A tryptophan in a loop marks this site on the target, a lipoprotein from Actinomycetes. The site also holds a second tryptophan, on a strand, and several acidic loop residues. The binder is a nanobody. Every structure and outcome here is computed: statements about binding describe the quality of a predicted interface, untested by experiment.

Target sequence: MAKILTHPAAAAALLAALAVSAPATASAAPADTSSAATSCYGGAVTVSYGDAVEFGPYTTTSRCADINLRMISGDAEFVWACVKFVRVGECNYWTKVGRSWKTIATDVKDGSKFTMPLGVDLEGASARVQIAF

Starting nanobody: EVQLVESGGGLVQAGGSLRLSCVASGISSSSPLMAWYRQPPGNERDWVATILGYIAFYADSVKGRFTVSRDNAKNTLYLQMNSLEPEDTATYYCWDHENDIWGQGTLVTVSS

Folding the sequences together gives this model.
Amino acid sequence: MAKILTHPAAAAALLAALAVSAPATASAAPADTSSAATSCYGGAVTVSYGDAVEFGPYTTTSRCADINLRMISGDAEFVWACVKFVRVGECNYWTKVGRSWKTIATDVKDGSKFTMPLGVDLEGASARVQIAF
Amino acid sequence: EVQLVESGGGLVQAGGSLRLSCVASGISSSSPLMAWYRQPPGNERDWVATILGYIAFYADSVKGRFTVSRDNAKNTLYLQMNSLEPEDTATYYCWDHENDIWGQGTLVTVSS
Repeated sequence: MAKILTHPAAAAALLAALAVSAPATASAAPADTSSAATSCYGGAVTVSYGDAVEFGPYTTTSRCADINLRMISGDAEFVWACVKFVRVGECNYWTKVGRSWKTIATDVKDGSKFTMPLGVDLEGASARVQIAF
Repeated sequence: EVQLVESGGGLVQAGGSLRLSCVASGISSSSPLMAWYRQPPGNERDWVATILGYIAFYADSVKGRFTVSRDNAKNTLYLQMNSLEPEDTATYYCWDHENDIWGQGTLVTVSS
């Protein structure tokens, strides 16, 4: 029956522990501030272009079916990124990414190790990005 | 209209070096994203290296052996290839990503 919900007893326990066996019916009030890394985008990592230009290595998870990227701040209009899986050692393809989430690799097995070359199209521009995997 | 012309290919012994050039002509002189690709005989085109502005990225198979650079005053992209191996035998193409323009290619043959 689709009515089965997790019912953690303590107020803190309502947040997480028993999601395995029952759905939650919690009212929206306390706002589950667990912007929890349980979702694909909720688990995103933030990095800044300029601290490095190739980021990782990272390992993909079951949280995301794909590898996704967005720019969250900076004076660059766009960033360019590719996914370089460690097993292959080659960029898949270069994707132009703005401030909306965009898929930069599809058909990704969970547990795949990769790095992400990252660049900007304007010399000297800054960018901060989120990577979800 | 923009054209890309590669040069510098040829026959070289394993362990040798070559420098490829890609000269852009026409109006596109400031494309920030340029790349080198190669197509081994009978195979698909493979990524070799990308330059974004002045920052270069490399395929693992060429990292440490190949160097990309550019001279924007001459509208020229370079690929310095050192410690060449027979597996580097391919036609090398430069690519202007922004304009989606490819050069005609220059053949590099590396003999044992």

Numbering runs sequentially along each chain, not by an antibody scheme. Initially, the binder's CDR2 meets target Trp94, all three CDRs touch target Trp80, and the framework lies against target Lys84 and Gly89 to Cys91. Each design is made from, and compared with, the best so far, called the parent.

## Design 1: Pro32Leu and Ile55Val

In CDR1, Pro32 rests on target Asp121, while Ile55 in CDR2 touches target Val53. With leucine and valine in their places, predicted binding is about the same. Each new side chain keeps the old partner, suggesting some tolerance of size. The parent stays.

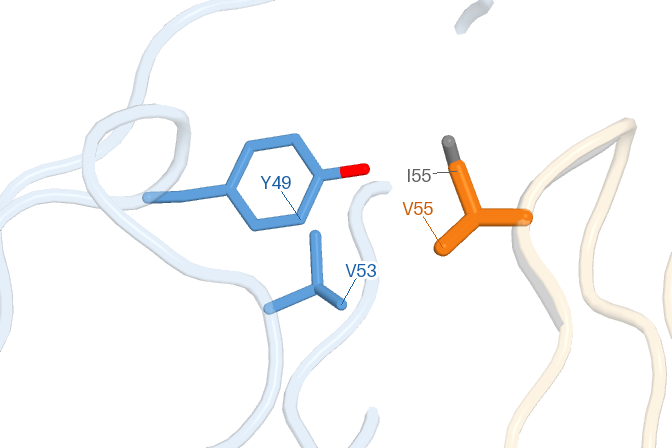
Ile55Val near target Tyr49 and Val53, with the old side chain gray, the new one orange and target residues blue. In every panel, a dashed line is a polar contact in that particular model; the text counts only contacts that most of the models share.

## Design 2: Phe57Ile and His97Met

Phe57 in CDR2 lies against target Val53, Trp94 and Pro117, and His97 in CDR3 meets target Trp80. The double substitution is predicted to bind more weakly and is dropped. No reliable pose emerges. Isoleucine may cover the nonpolar patch less well than a ring, but methionine could also be responsible.

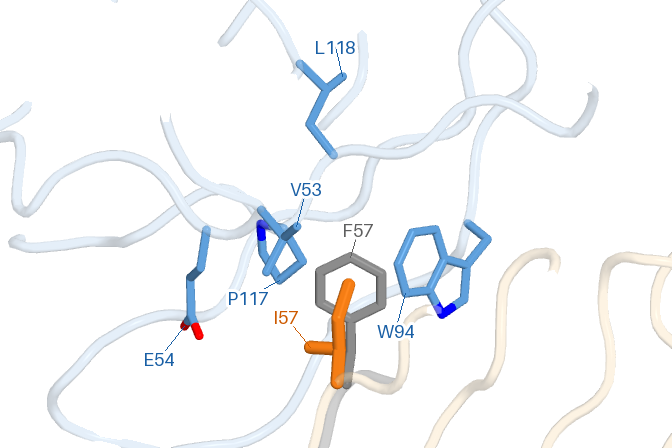
Phe57Ile among target Val53, Trp94 and Pro117.

## Design 3: His97Asn

Only His97, the CDR3 contact with target Trp80, changes here. Predicted binding is stronger. Asparagine still touches Trp80, and framework Asp46 now rests against target Glu90. A smaller polar side chain may fit more easily beside the ring, though the contacts offer no clear explanation. His97Asn is carried forward.

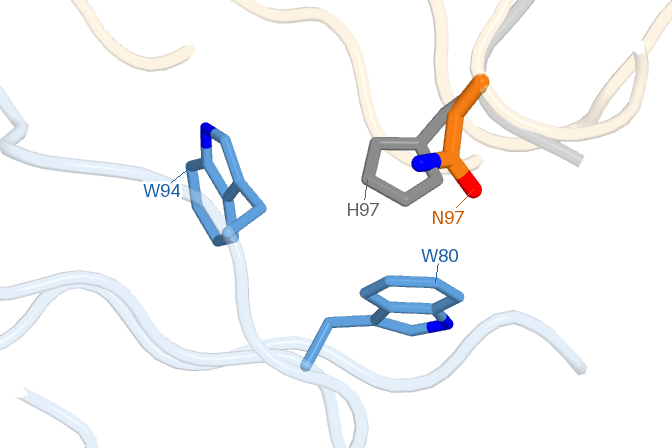
His97Asn beside target Trp80 and Trp94.

## Design 4: Leu33Tyr and Thr50Val

In the parent, Leu33 of CDR1 touches both target tryptophans, and Thr50 of CDR2 sits against target Trp94 and hydrogen-bonds to it. The pair is predicted to be very harmful, and the binder cannot be placed with confidence. Valine resembles threonine in shape but lacks its hydroxyl, while tyrosine may crowd the rings. Either could explain the loss, and neither is kept.

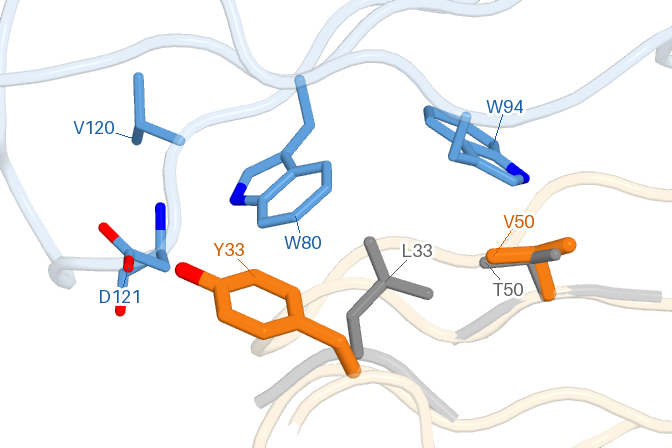
Leu33Tyr and Thr50Val overlaid on the parent's pose, near target Trp80 and Trp94.

## Design 5: Ser29Phe and Tyr54Ser

Ser29 in CDR1 has no lasting target contact, and Tyr54 in CDR2 only grazes target Glu123. These substitutions are predicted to be harmless but bring no gain, so the parent stays. Phe29 finds no steady partner either. Ser54 hydrogen-bonds to Glu123, perhaps merely replacing a bond to water.

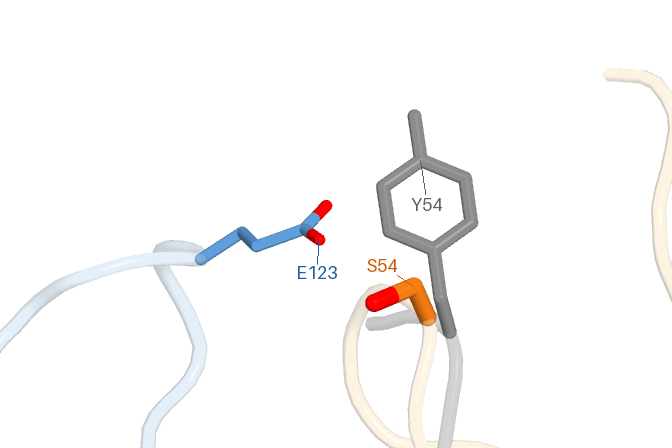
Tyr54Ser beside target Glu123.

## Design 6: Thr50Ile and Phe57Leu

Both original residues touch target Trp94, and Phe57 also covers target Val53 and Pro117. Predicted binding is far weaker, with no dependable pose, and the design is discarded. Losing the hydroxyl, the aromatic ring or both probably undermines the fit around Trp94.

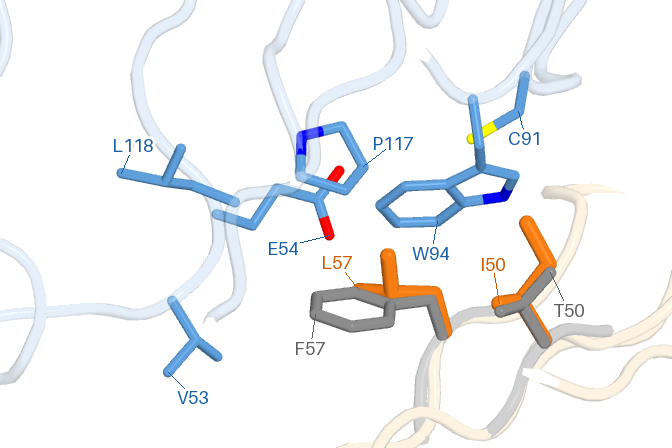
Thr50Ile and Phe57Leu overlaid on the parent's pose, near target Val53, Cys91, Trp94 and Pro117.

## Design 7: Tyr54Leu and Tyr58Arg

Tyr54 brushes target Glu123, while Tyr58, also in CDR2, makes a backbone hydrogen bond to target Lys84. Predicted binding hardly changes, and the parent is retained. Leu54 and Arg58 only skim those partners, and binder Asp46 stops resting on target Glu90. Neither tyrosine ring appears essential.

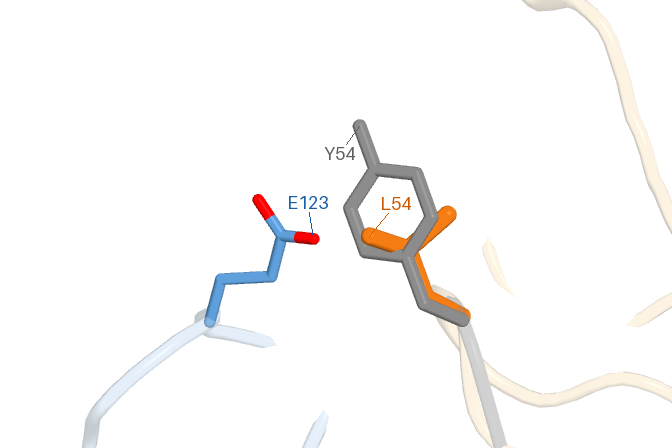
Tyr54Leu beside target Glu123.

## Design 8: Phe57Tyr and Tyr58Glu

The ring covering target Val53, Trp94 and Pro117 gains a hydroxyl, and its neighbor, backbone-bonded to target Lys84, becomes acidic. This design is predicted to bind far more weakly and is set aside. Its pose is uncertain. Glutamate may be unwelcome at a site containing target Glu54 and Glu90, but this pairing cannot separate the two effects.

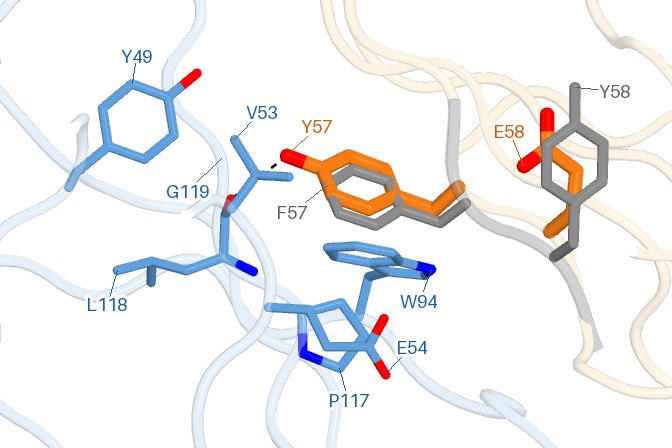
Phe57Tyr and Tyr58Glu with target Val53, Glu54, Trp94 and Pro117.

## Design 9: Leu52Phe and Ile55Gln

Leu52 in CDR2 lies along target Trp80 and Gly119 to Asp121, and Ile55 touches target Val53. Together the substitutions are predicted to be harmful, so the parent stays. Phe52 keeps the same partners, while Gln55 trades Val53 for a hydrogen bond to target Tyr49. The larger ring may fit awkwardly, or that bond may be poor compensation.

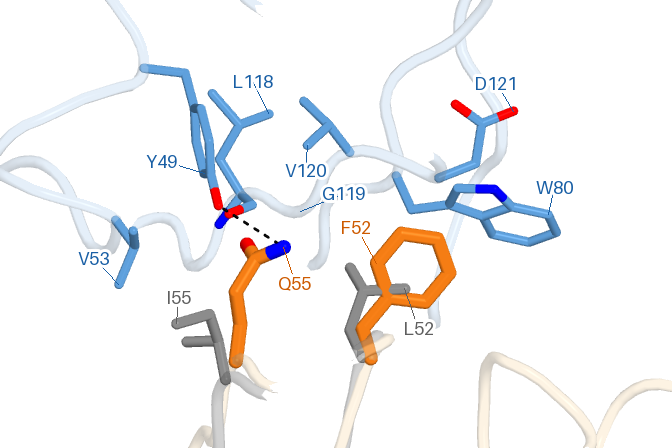
Leu52Phe and Ile55Gln with target Tyr49, Val53, Trp80 and Gly119.

## Design 10: Leu52Glu and Asn97Trp

Leu52 and Asn97 both touch target Trp80, and the leucine also reaches target Gly119 to Asp121. Predicted binding is much weaker, and the pair is rejected. Without a trustworthy pose, the cause is conjecture: glutamate would bring negative charge near Asp121, and tryptophan may be too bulky beside Trp80.

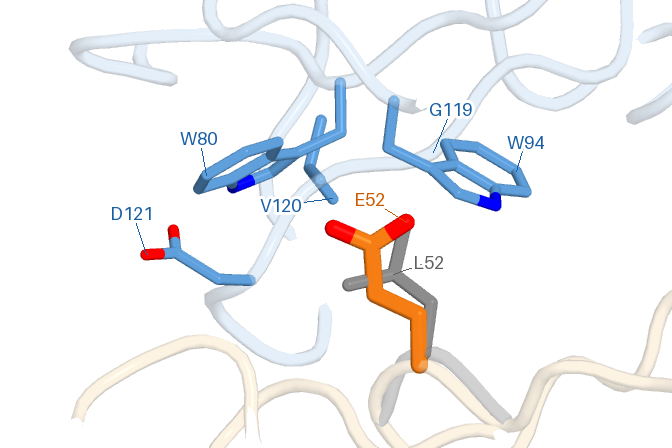
Leu52Glu overlaid on the parent's pose, near target Trp80, Trp94 and Asp121.

## Design 11: Leu33Asp and Ala59Gly

Leu33 spans the two target tryptophans, whereas Ala59 in CDR2 lightly touches target Gly89 and Glu90. The result is predicted to bind much more weakly and is not kept. No convincing pose is found. Aspartate probably pays heavily for shedding water beside aromatic rings, and glycine may also loosen the backbone.

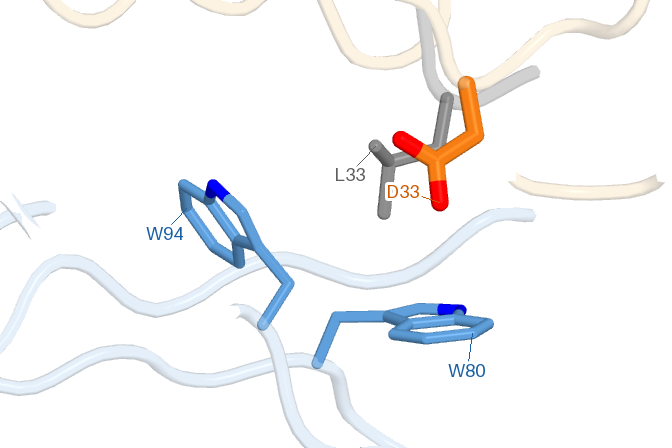
Leu33Asp overlaid on the parent's pose, beside target Trp80 and Trp94.

## Design 12: Thr50Tyr

The small residue that hydrogen-bonds to target Trp94 becomes a large aromatic one. This substitution alone is predicted to be very harmful and is dropped. Tyr50 touches target Cys91 and Trp94, but the hydrogen bond disappears and the pose shifts. Binder Leu52 gains contact with Trp94, while framework Trp47 leaves Cys91 and framework Asp46 leaves target Glu90. Tyrosine seems too large for this space.

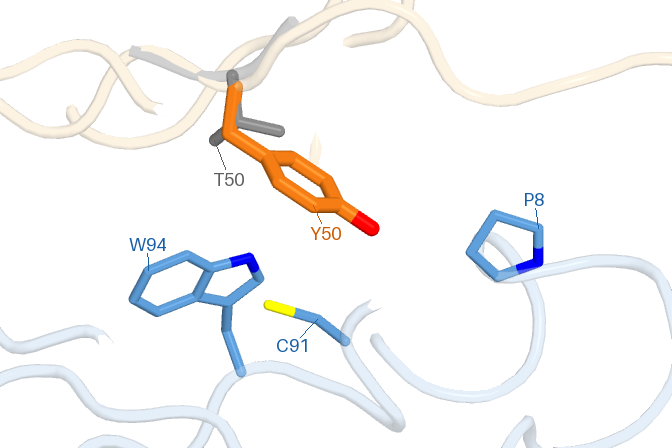
Thr50Tyr with target Pro8, Cys91 and Trp94, the parent overlaid on the new pose.

## Design 13: Leu52Ile and Ile55Arg

Leu52, against target Trp80 and Gly119 to Asp121, changes its branching, and Ile55, against target Val53, becomes long and basic. The design is predicted to bind more tightly and becomes the parent.

Ile52 touches target Trp80, Trp94 and Gly119, and Arg55 hydrogen-bonds to the backbone of target Gly50. Binder Phe57 also reaches target Leu118, while binder Asp46 no longer rests on target Glu90. Bridging the tryptophans, the new bond or both may account for the gain.

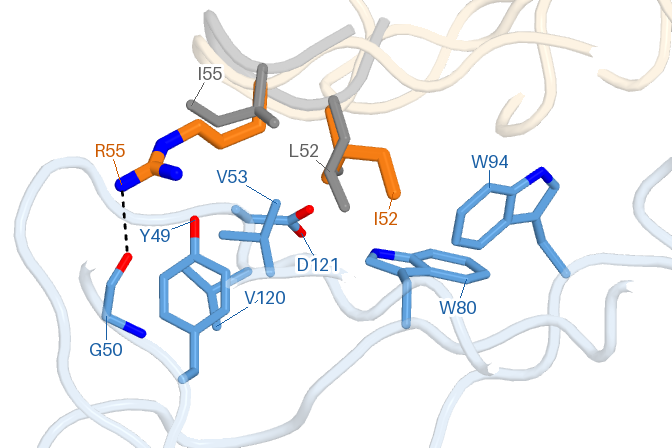
Leu52Ile and Ile55Arg with target Gly50, Val53, Trp80 and Trp94.

## Design 14: Pro32Ile and Gly53Arg

Pro32 rests on target Asp121, which Gly53 in CDR2 only just reaches. Predicted binding is stronger, and both substitutions are carried forward. Ile32 merely brushes target Trp80 and Asp121, whereas Arg53 hydrogen-bonds to the Asp121 backbone. A positive charge plausibly suits this acidic loop, although replacing proline may contribute too.

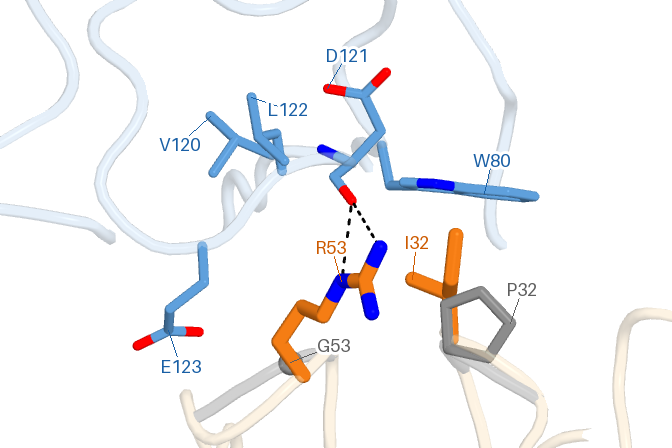
Pro32Ile and Gly53Arg with target Trp80, Asp121 and Glu123.

## Design 15: Arg55Pro and Phe57Leu

Arg55 bonds to the backbone of target Gly50, and Phe57 covers target Val53, Trp94, Pro117 and Leu118. Replacing them makes predicted binding far weaker, so the parent stands. The pose is unreliable. Proline cannot donate that hydrogen bond and may distort CDR2, while leucine offers less surface than the ring.

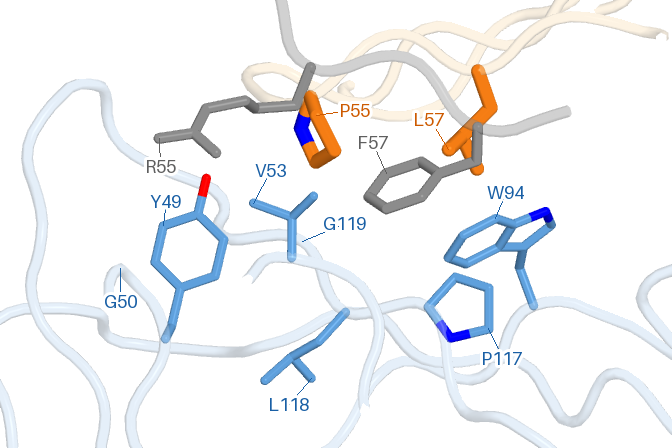
Arg55Pro and Phe57Leu with target Gly50, Val53, Trp94 and Pro117.

## Design 16: Phe57Tyr

The ring against target Val53, Trp94, Pro117 and Leu118 gains a hydroxyl, this time with no other change. The substitution is predicted to be harmless, though no improvement, and is not adopted. Tyr57 keeps those partners and hydrogen-bonds to the Leu118 backbone, but binder Ile52 loses contact with target Gly119, perhaps offsetting the bond. This points toward Tyr58Glu as the problem in design 8, although the parent there is different.

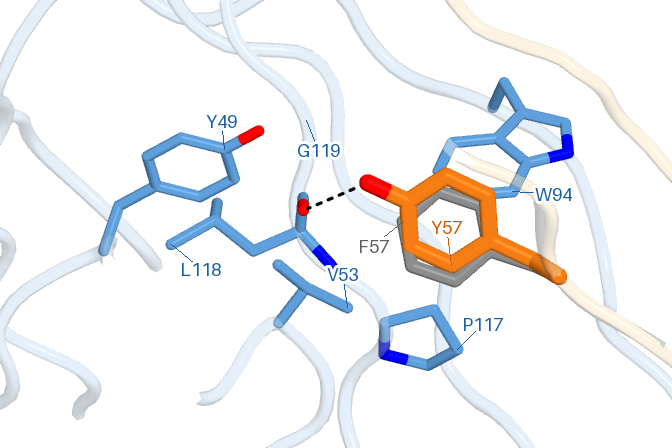
Phe57Tyr among target Val53, Trp94, Pro117 and Leu118.

## What this target wants

The best overall is design 14, predicted to bind far more tightly than the start. It carries Pro32Ile, Leu52Ile, Gly53Arg, Ile55Arg and His97Asn.

Final nanobody: EVQLVESGGGLVQAGGSLRLSCVASGISSSSILMAWYRQPPGNERDWVATIIRYRAFYADSVKGRFTVSRDNAKNTLYLQMNSLEPEDTATYYCWDNENDIWGQGTLVTVSS

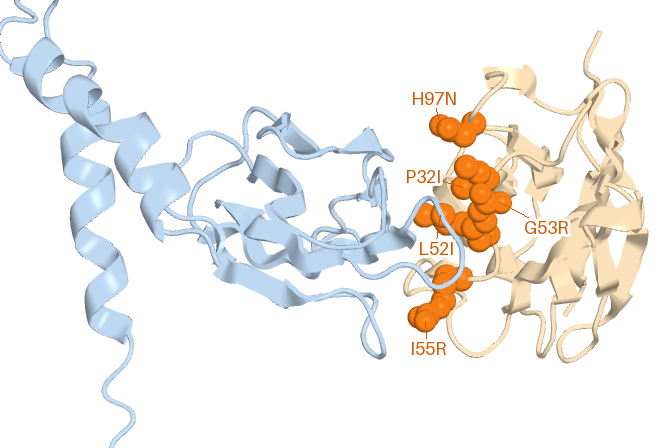
The final complex, with the target pale blue, the binder pale orange and the substituted side chains as orange spheres.

The predictions favor a close, largely nonpolar fit around target Trp80 and Trp94. On the binder, that means medium aliphatic side chains at 33 and 52, a small hydrogen-bonding threonine at 50, and phenylalanine or tyrosine at 57. Around this core, the favored design has arginines at 53 and 55 bonding to target backbone, though neither is tested alone. Asparagine is preferred to histidine at 97, despite not being a steady contact in the final model. Framework Trp47 rests on target Glu90 and Cys91, and binder Asp60 and Lys63 form salt bridges with target Lys84 and Glu54, respectively, but these positions are never varied.

Binder positions 29 and 54 appear tolerant. The clearest thing to avoid is bulk at 50. On the less certain evidence of paired substitutions, the predictions also discourage acidic residues at 33, 52 or 58, large rings at 33, 52 or 97, proline at 55, and losing the hydroxyl at 50 or the ring at 57.